# Mutations at the interface of an antibody Fv and a FeoA-like protein

The target was the ferrous iron transporter FeoA-like domain-containing protein from Synergistota.

Target sequence: MCPITIAPEGSEVTVARVAGGCESCRRLSELGLVPGVKVNVVQNSGGPLLLKIGESRFALGQGMALKVFVNGPCA

Starting Fv, numbered sequentially along each chain: VH: EVQLQQSGVELVRAGSSVKMSCKASGYTFTDYIDNWVKQRPGQGLEWIGYNLDDNDITAYNEKFKGKTTLTVDKSSSTAYMQLRSLTSEDSAVYFCARRILTDDDKFELYWGQGTTLTVSS VL: DIQMTQIPSSLSASLGDRVSISCRASQDLRGRLNWYQQKPDGTIKLLIYFAKLLHSGVPSRFSGSGSGTDYSLTISNLEQEDIATYFCQQLNVLPFTFGGGTKLEIK

This is the structural model for those sequences.
């Protein structure tokens, strides 16, 4: 179980927990980042992460991504 | 200002266990991750593991698995590291480093002053 | 484990100098590299995160650069307080390994 930031590019991971203050957790949940959700890591090359949930794609800054903990390949 | 206060110098006998602490103050409620790091003279820094503040999310360096147990008491904002079956190889300075998970995009990480452990035969 | 090679192991420089410390990884880190300063009294502080971003309160004379396997910490306008040992740490693959350190002295 690791931060989503270290997941391999192209992998699928499952959200285990979102941690942080109340506002960051709320913002992340509005993007669909909640426990049990499967996320595809489309781009993870050192800048913002490009993520996909279902057919929705969105970018997530590394600071916010460090608050998302996942199960799956951690590199 | 964020401050991490680690427990004091430990002098212990080989074969025993020790539990050292890291207590944070100076910031408001949020989740955190505590990293633990070992420093022996001449061997640099070694990452031991981390524990998120719910005790269910941990990661250990395989080298320290079985030697160490990381726990947290969230109500007191205090992290603990227990070392068991102590040998002279465990004599080192041990640091905690807390990442505070705030509502902004910043990476906030603060180090304790270190706990010196000396294991005698 | 990712091997981290830090060069030089020690460095002597004059006040006001510009110095650079190198950190090389055995595989791509995707920019997941931190720099730390350990003062002579043993205290440690984060300087740089994600290879290039300054931690809160760190003077702008510190800067980080690099990508892939090769990273650098640069200190401009060296000051007496910069006497320390500097460490890199990769945060791309568990376990999060450190470089061997660079001891900086002012001559």
């Amino acid at each position: 179980m690791c931060p989503i930031t270290i997941a391999p590019e192209g992998s699928e991971v499952t959200v285990a927990r979102v941690a942080g203050g109340c506002e960051s957790c709320r913002r992340l949940s509005e993007l669909g980042l909640v426990p049990g959700v499967k996320v595809n890591v489309v781009q993870n090359s050192g800048g913002p992460l490009l993520l996909k949930i279902g057919e929705s794609r969105f970018a997530l800054g590394q600071g916010m991504a460090l608050k998302v903990f996942v199960n799956g390949p951690c590199a | 200002e964020v401050q991490l206060q680690q427990s004091g110098v430990e002098l212990v006998r080989a074969g025993s266990s020790v539990k050292m602490s890291c207590k944070a103050s100076g910031y408001t409620f949020t989740d955190y991750i505590d990293n633990w790091v070992k420093q022996r003279p001449g061997q640099g820094l070694e990452w031991i593991g981390y524990n998120l503040d719910d005790n269910d999310i941990t990661a250990y360096n395989e080298k320290f698995k079985g030697k160490t147990t990381l726990t947290v008491d969230k109500s007191s904002s205090t992290a603990y590291m227990q070392l068991r079956s102590l040998t002279s190889e465990d004599s080192a300075v041990y640091f905690c480093a807390r990442r505070i998970l705030t509502d902004d995009d910043k990476f906030e990480l603060y180090w304790g002053q270190g706990t010196t452990l000396t294991v005698s035969s | 484990d990712i091997q981290m090679t830090q060069i030089p192991s020690s460095l002597s420089a004059s006040l006001g100098d510009r110095v650079s410390i190198s950190c090389r990884a055995s595989q791509d880190l995707r920019g997941r590299l931190n720099w730390y300063q350990q003062k002579p009294d043993g205290t440690i502080k984060l300087l740089i995160y994600f290879a290039k971003l300054l931690h809160s309160g760190v003077p702008s004379r510190f800067s980080g650069s690099g990508s892939g396997t090769d990273y650098s910490l640069t200190i401009s306008n060296l000051e007496q307080e910069d006497i320390a040992t500097y460490f890199c740490q990769q945060l791309n693959v568990l376990p999060f390994t450190f470089g061997g350190g660079t001891k900086l002295e002012i001559k």

Nothing was measured in a laboratory: every structure and outcome was a computed prediction.

## The third heavy and light loops

Round 1 introduced heavy Asp103His, which was predicted to be a far weaker binder than the starting design. In CDR-H3, the aspartate had rested against target Gly21 and Glu23 and hydrogen-bonded to the Glu23 and Ser24 backbone and the Ser24 side chain. With histidine, the Fv could not be placed reliably. A small carboxylate suits the exposed amides at the start of a helix, a role histidine probably could not fill.

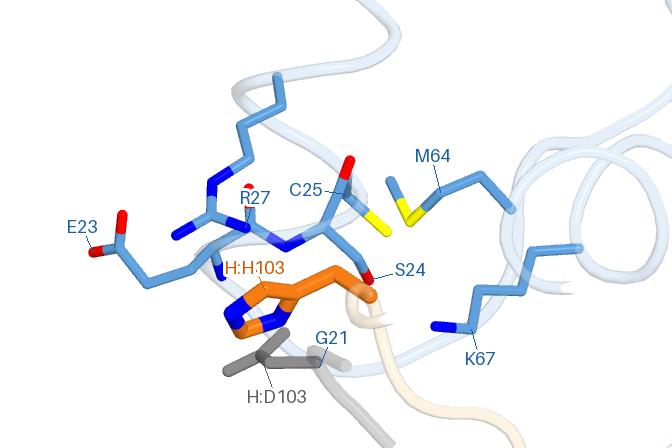
Heavy Asp103His overlaid on the earlier pose near target Gly21, Glu23 and Ser24, with the old side chain gray, the new one orange and target residues blue. Throughout, dashed lines are the polar contacts of just the one model drawn; only those that persist from model to model count as bonds in the text.

In round 2, the heavy Asp103Arg + light Leu91Ile variant lost much of its predicted affinity. No dependable binding geometry emerged. Light Leu91 had only grazed target Ile6, so the long cation replacing heavy Asp103 was the likelier cause, although neither mutation was tested alone.

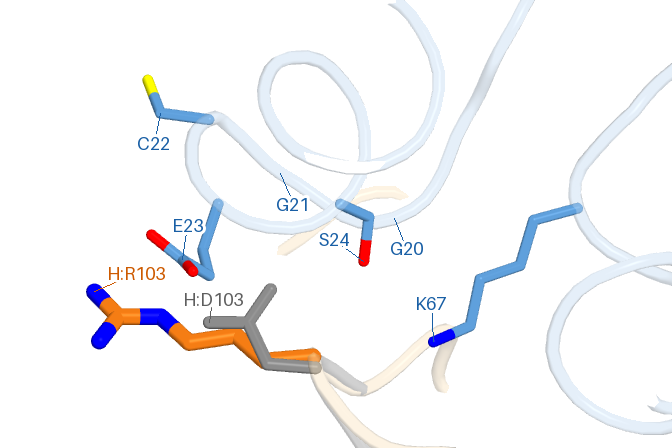
Heavy Asp103Arg beside target Gly21, Cys22, Glu23 and Ser24.

Light Phe96Thr, in round 3, made the modeled interaction neither appreciably stronger nor weaker. The CDR-L3 ring had lain against target Ile6, whereas threonine found no lasting contact. Heavy Asp105 meanwhile settled against target Gly63, possibly offsetting the loss. The starting design remained the running best.

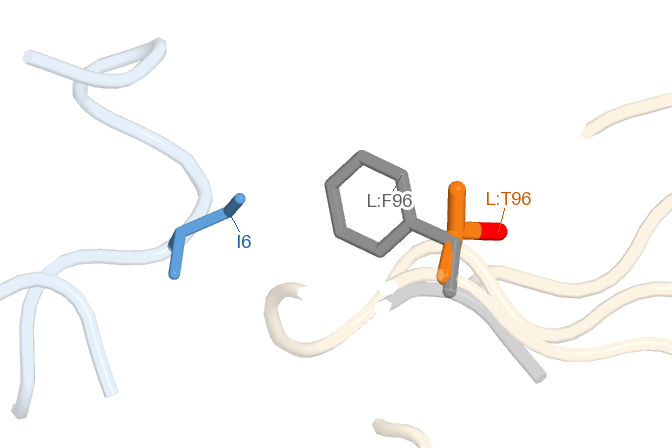
Light Phe96Thr beside target Ile6.

## The light chain near target Thr5 and Gln62

Round 4 combined light Arg32Ser + light Asn92Pro, a pair computed to underperform the running best. In CDR-L1, Arg32 had hydrogen-bonded to target Asn44, Gln62 and the Thr5 backbone, while serine merely brushed Gln62. Proline, like asparagine, hardly reached target Ile6. Hydrogen bonds from light Arg30 to target Asn44 and from heavy Leu101 to target Gly21 also disappeared, and new contacts with target Gly20 and Gly63 apparently did not compensate.

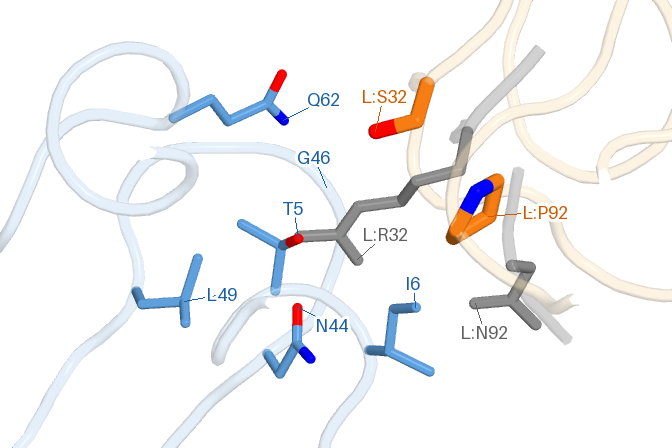
Light Arg32Ser + light Asn92Pro near target Thr5, Ile6, Asn44 and Gln62.

With heavy Ile33Leu + light Arg32Leu, in round 5, binding was expected to be better, and both mutations were carried forward. Heavy Leu33 kept the hydrophobic contact with target Phe69. Light Leu32 gave up the arginine's hydrogen bonds and only skimmed target Thr5 and Gln62. Those bonds therefore seemed dispensable, but the contacts did not explain the gain.

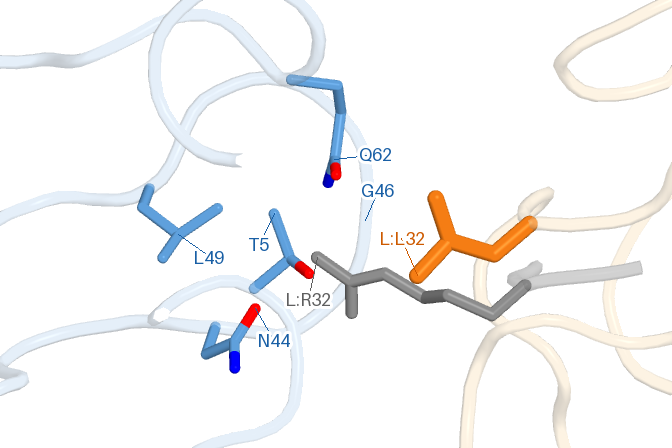
Light Arg32Leu near target Thr5, Asn44 and Gln62.

## The heavy loops around target Arg17, Gly21 and Lys67

When heavy Ile57Gly + heavy Asp104Phe was modeled in round 6, the complex was severely destabilized, leaving its arrangement uncertain. Ile57, in CDR-H2, had covered target Met1, Arg17 and Phe69, and the Asp104 backbone had hydrogen-bonded to target Lys67. Either removing the hydrophobic side chain or replacing an acid near that lysine with a bulky ring could have been responsible.

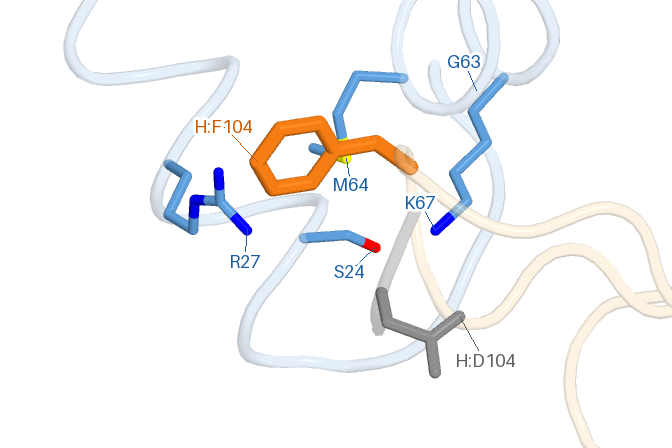
Heavy Asp104Phe overlaid on the earlier pose near target Arg27, Met64 and Lys67.

Round 7 tested heavy Thr102Gly, which was predicted to bind more strongly than the running best and replaced it. Threonine had hydrogen-bonded through its backbone to target Lys67. Glycine kept that bond and added others to target Ser24 and the Gly21 backbone, while heavy Asp54 gained packing against target Arg17. Glycine's conformational freedom probably let CDR-H3 follow the target surface more closely.

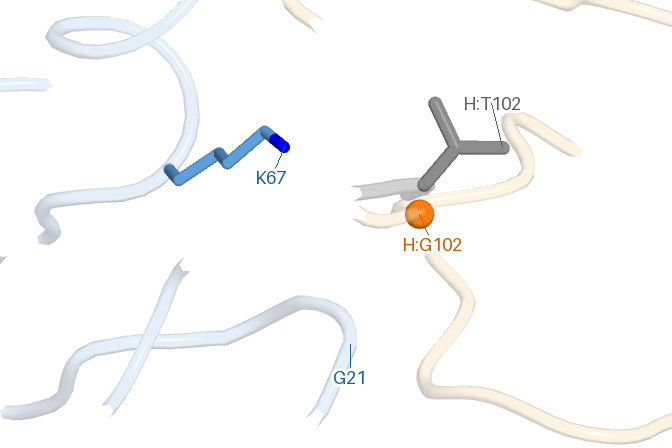
Heavy Thr102Gly beside target Gly21 and Lys67.

The heavy Asp31Leu variant of round 8 suffered a large loss of computed affinity. This CDR-H1 aspartate had formed a salt bridge with target Arg17 and a hydrogen bond to the Gly20 backbone. Leucine lay against target Ala19 and Gly20 but made neither polar interaction, and heavy Tyr50, Asp54 and Leu101 also lost contacts. Nonpolar packing appeared a poor substitute for the carboxylate.

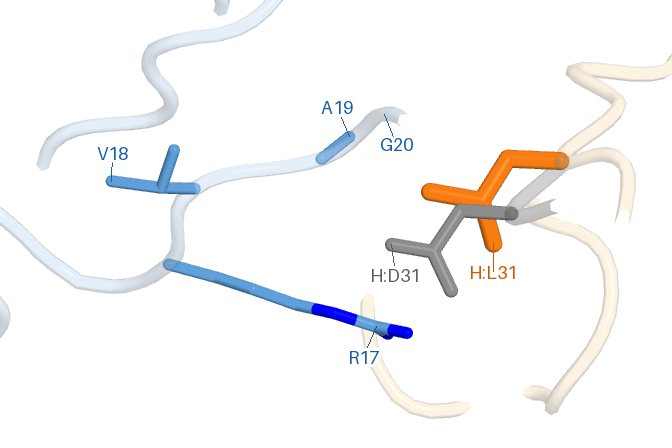
Heavy Asp31Leu near target Arg17, Ala19 and Gly20.

In round 9, heavy Ile57Thr left the predicted interaction about as strong as before and was not retained. Threonine still met target Met1 and Phe69 but no longer packed against Arg17. Being β-branched like isoleucine, it may have preserved enough of the original shape.

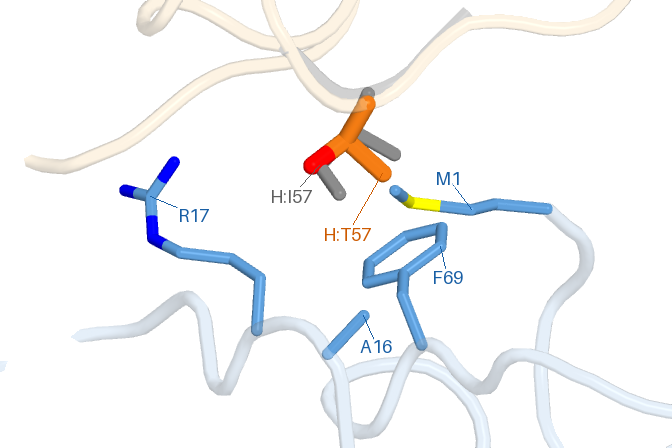
Heavy Ile57Thr near target Met1, Arg17 and Phe69.

Round 10 paired heavy Asp54Asn + heavy Ile57Phe, which fell far below the running best in the prediction and gave no trustworthy complex. Asp54 had formed a salt bridge with target Arg17, which a neutral amide cannot reproduce. Phenylalanine might also have crowded the space that Ile57 occupied beside target Met1 and Phe69. The two effects could not be separated.

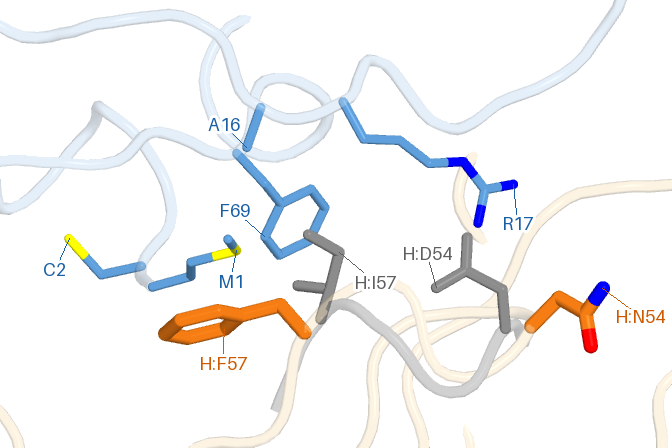
Heavy Asp54Asn + heavy Ile57Phe overlaid on the earlier pose near target Met1, Arg17 and Phe69.

With heavy Asp103Tyr, in round 11, binding was expected to be far poorer. The aspartate's hydrogen bonds by then spanned the backbone of target Cys22, Glu23 and Ser24, whereas the tyrosine variant had no well-defined placement. As with histidine and arginine, a larger side chain lacking the carboxylate seemed unable to cap the helix.

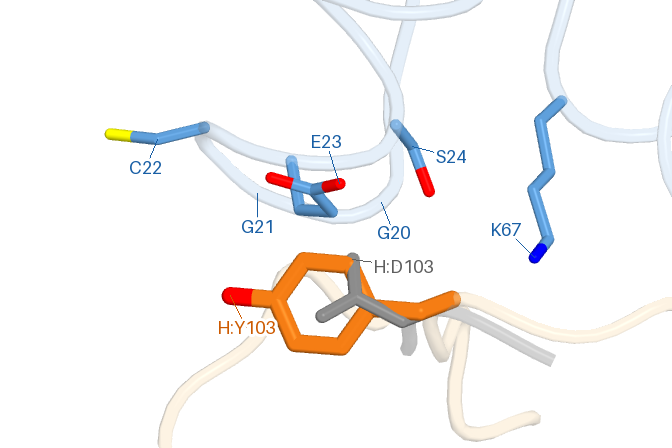
Heavy Asp103Tyr beside target Cys22, Glu23 and Ser24.

## Around the target's termini and Asn44 loop

When light Arg30Lys + light Asn92Gly was modeled in round 12, the complex was stabilized, and the pair entered the running best. Arg30 had hydrogen-bonded to target Thr5 and Asn44 and leaned on Ser45 and Gly46. Lysine instead lay along Asn44 and Gly46, with its backbone bonded to target Gln62. Light position 92 stayed marginal to target Ile6 and Ala75, and heavy Leu101 gained contact with target Lys67. A better-seated light chain was plausible, but neither mutation could be credited alone.

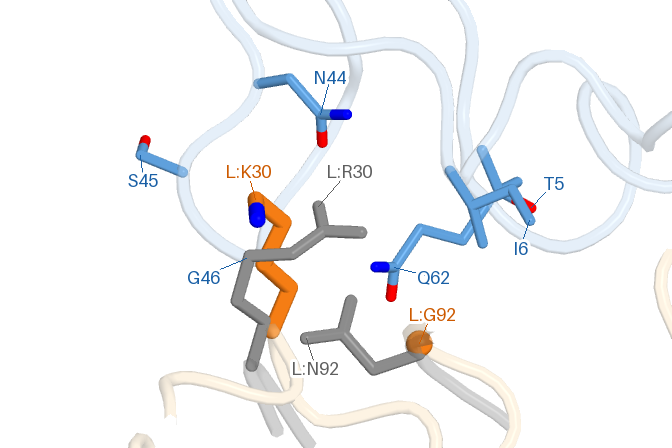
Light Arg30Lys + light Asn92Gly near target Thr5, Ile6, Asn44, Gly46 and Gln62.

Round 13 introduced light Phe96Leu, predicted to be a weaker binder than the running best. Leucine scarcely reached target Ile6, against which the ring had packed. That loss was an incomplete explanation, because threonine had been tolerated in round 3. The different background or the extra contact gained in that round may have mattered.

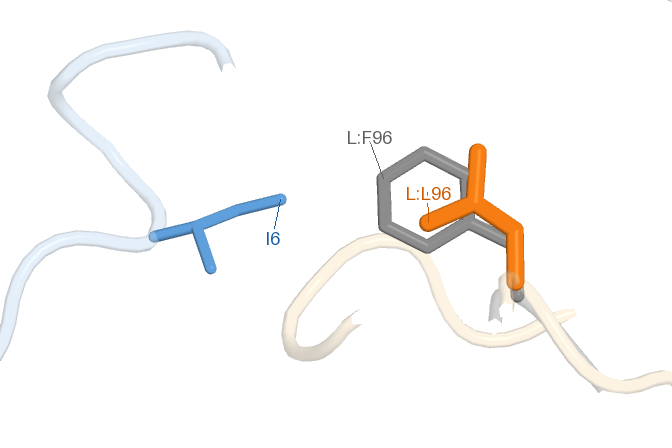
Light Phe96Leu beside target Ile6.

In round 14, the heavy Ile57Lys + light Leu32Phe variant lost predicted affinity sharply and could not be positioned with confidence. Lysine would have put a positive charge beside target Arg17, where isoleucine had supplied nonpolar packing. Phenylalanine added bulk where leucine had only grazed target Thr5, Ile6 and Gln62, so it may also have contributed.

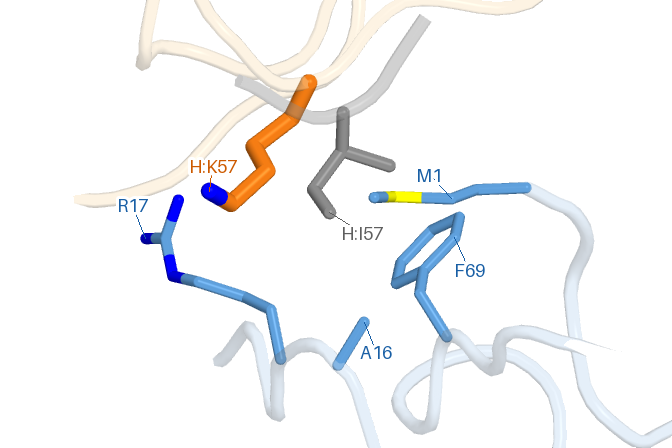
Heavy Ile57Lys overlaid on the earlier pose near target Met1, Arg17 and Phe69.

Light Leu94Tyr, in round 15, made the computed interaction stronger and was kept. Tyrosine preserved this CDR-L3 position's packing against target Ile6 and its backbone hydrogen bond with Ala75. It also reached target Cys2 and bonded to the Met1 backbone, a bond that heavy Tyr50 lost, while light Lys30 gained contact with target Ser45. A larger ring tipped with a hydroxyl probably suited this mixture of nonpolar surface and exposed backbone.

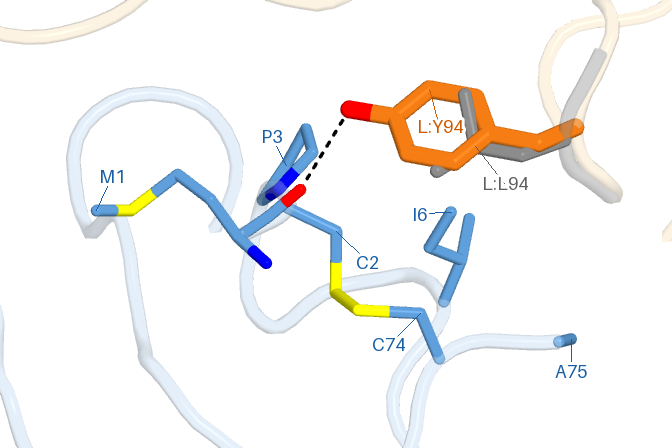
Light Leu94Tyr near target Met1, Cys2, Ile6 and Ala75.

## The first and second heavy loops

When heavy Thr30Ser + heavy Asp54Gly was modeled in round 16, the complex was strongly destabilized. Thr30 had hydrogen-bonded to the backbone of target Gly20 and Gly21, and Asp54 had paired with target Arg17. Neither replacement held a steady contact, and heavy Leu101 lost its packing against target Ala19. Either mutation, or both, could have accounted for the decline.

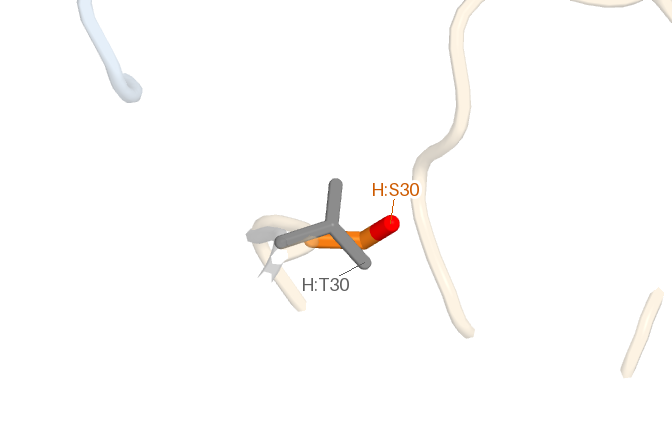
Heavy Thr30Ser, with the earlier binder overlaid on the new pose.

## The interface as a whole

The best design came from round 15 and was predicted to bind far better than the start, with a confidently modeled interface. It carried heavy Ile33Leu + heavy Thr102Gly + light Arg30Lys + light Arg32Leu + light Asn92Gly + light Leu94Tyr.

Final Fv: VH: EVQLQQSGVELVRAGSSVKMSCKASGYTFTDYLDNWVKQRPGQGLEWIGYNLDDNDITAYNEKFKGKTTLTVDKSSSTAYMQLRSLTSEDSAVYFCARRILGDDDKFELYWGQGTTLTVSS VL: DIQMTQIPSSLSASLGDRVSISCRASQDLKGLLNWYQQKPDGTIKLLIYFAKLLHSGVPSRFSGSGSGTDYSLTISNLEQEDIATYFCQQLGVYPFTFGGGTKLEIK

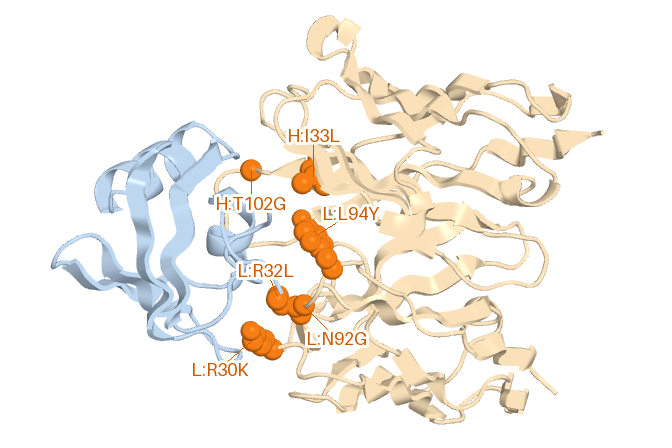
The final complex, with the target pale blue, the binder pale orange and side chains that differ from the start shown as orange spheres.

The predictions favored two acidic anchors: heavy Asp103 at the start of the target's Cys22–Ser24 helical segment, and heavy Asp31, Asp53 and Asp54 around target Arg17. Of these, only Asp103 and Asp31 were mutated alone. Glycine was preferred at heavy 102, where the backbone made the contacts. Heavy Leu33, Tyr50, Leu52 and Ile57 enclosed target Phe69, with a β-branched residue apparently sufficient at position 57. On the light chain, the predictions favored Tyr94 at the target's termini and phenylalanine over leucine at position 96, while Lys30, Leu32 and Gly92 were supported only as members of pairs.

The changes to avoid, on these predictions, were larger, non-acidic residues at heavy 103 and a hydrophobic replacement at heavy 31. Removing the charge at heavy 54, or placing glycine, phenylalanine or lysine at heavy 57, also appeared unfavorable, although each was tested only alongside another mutation.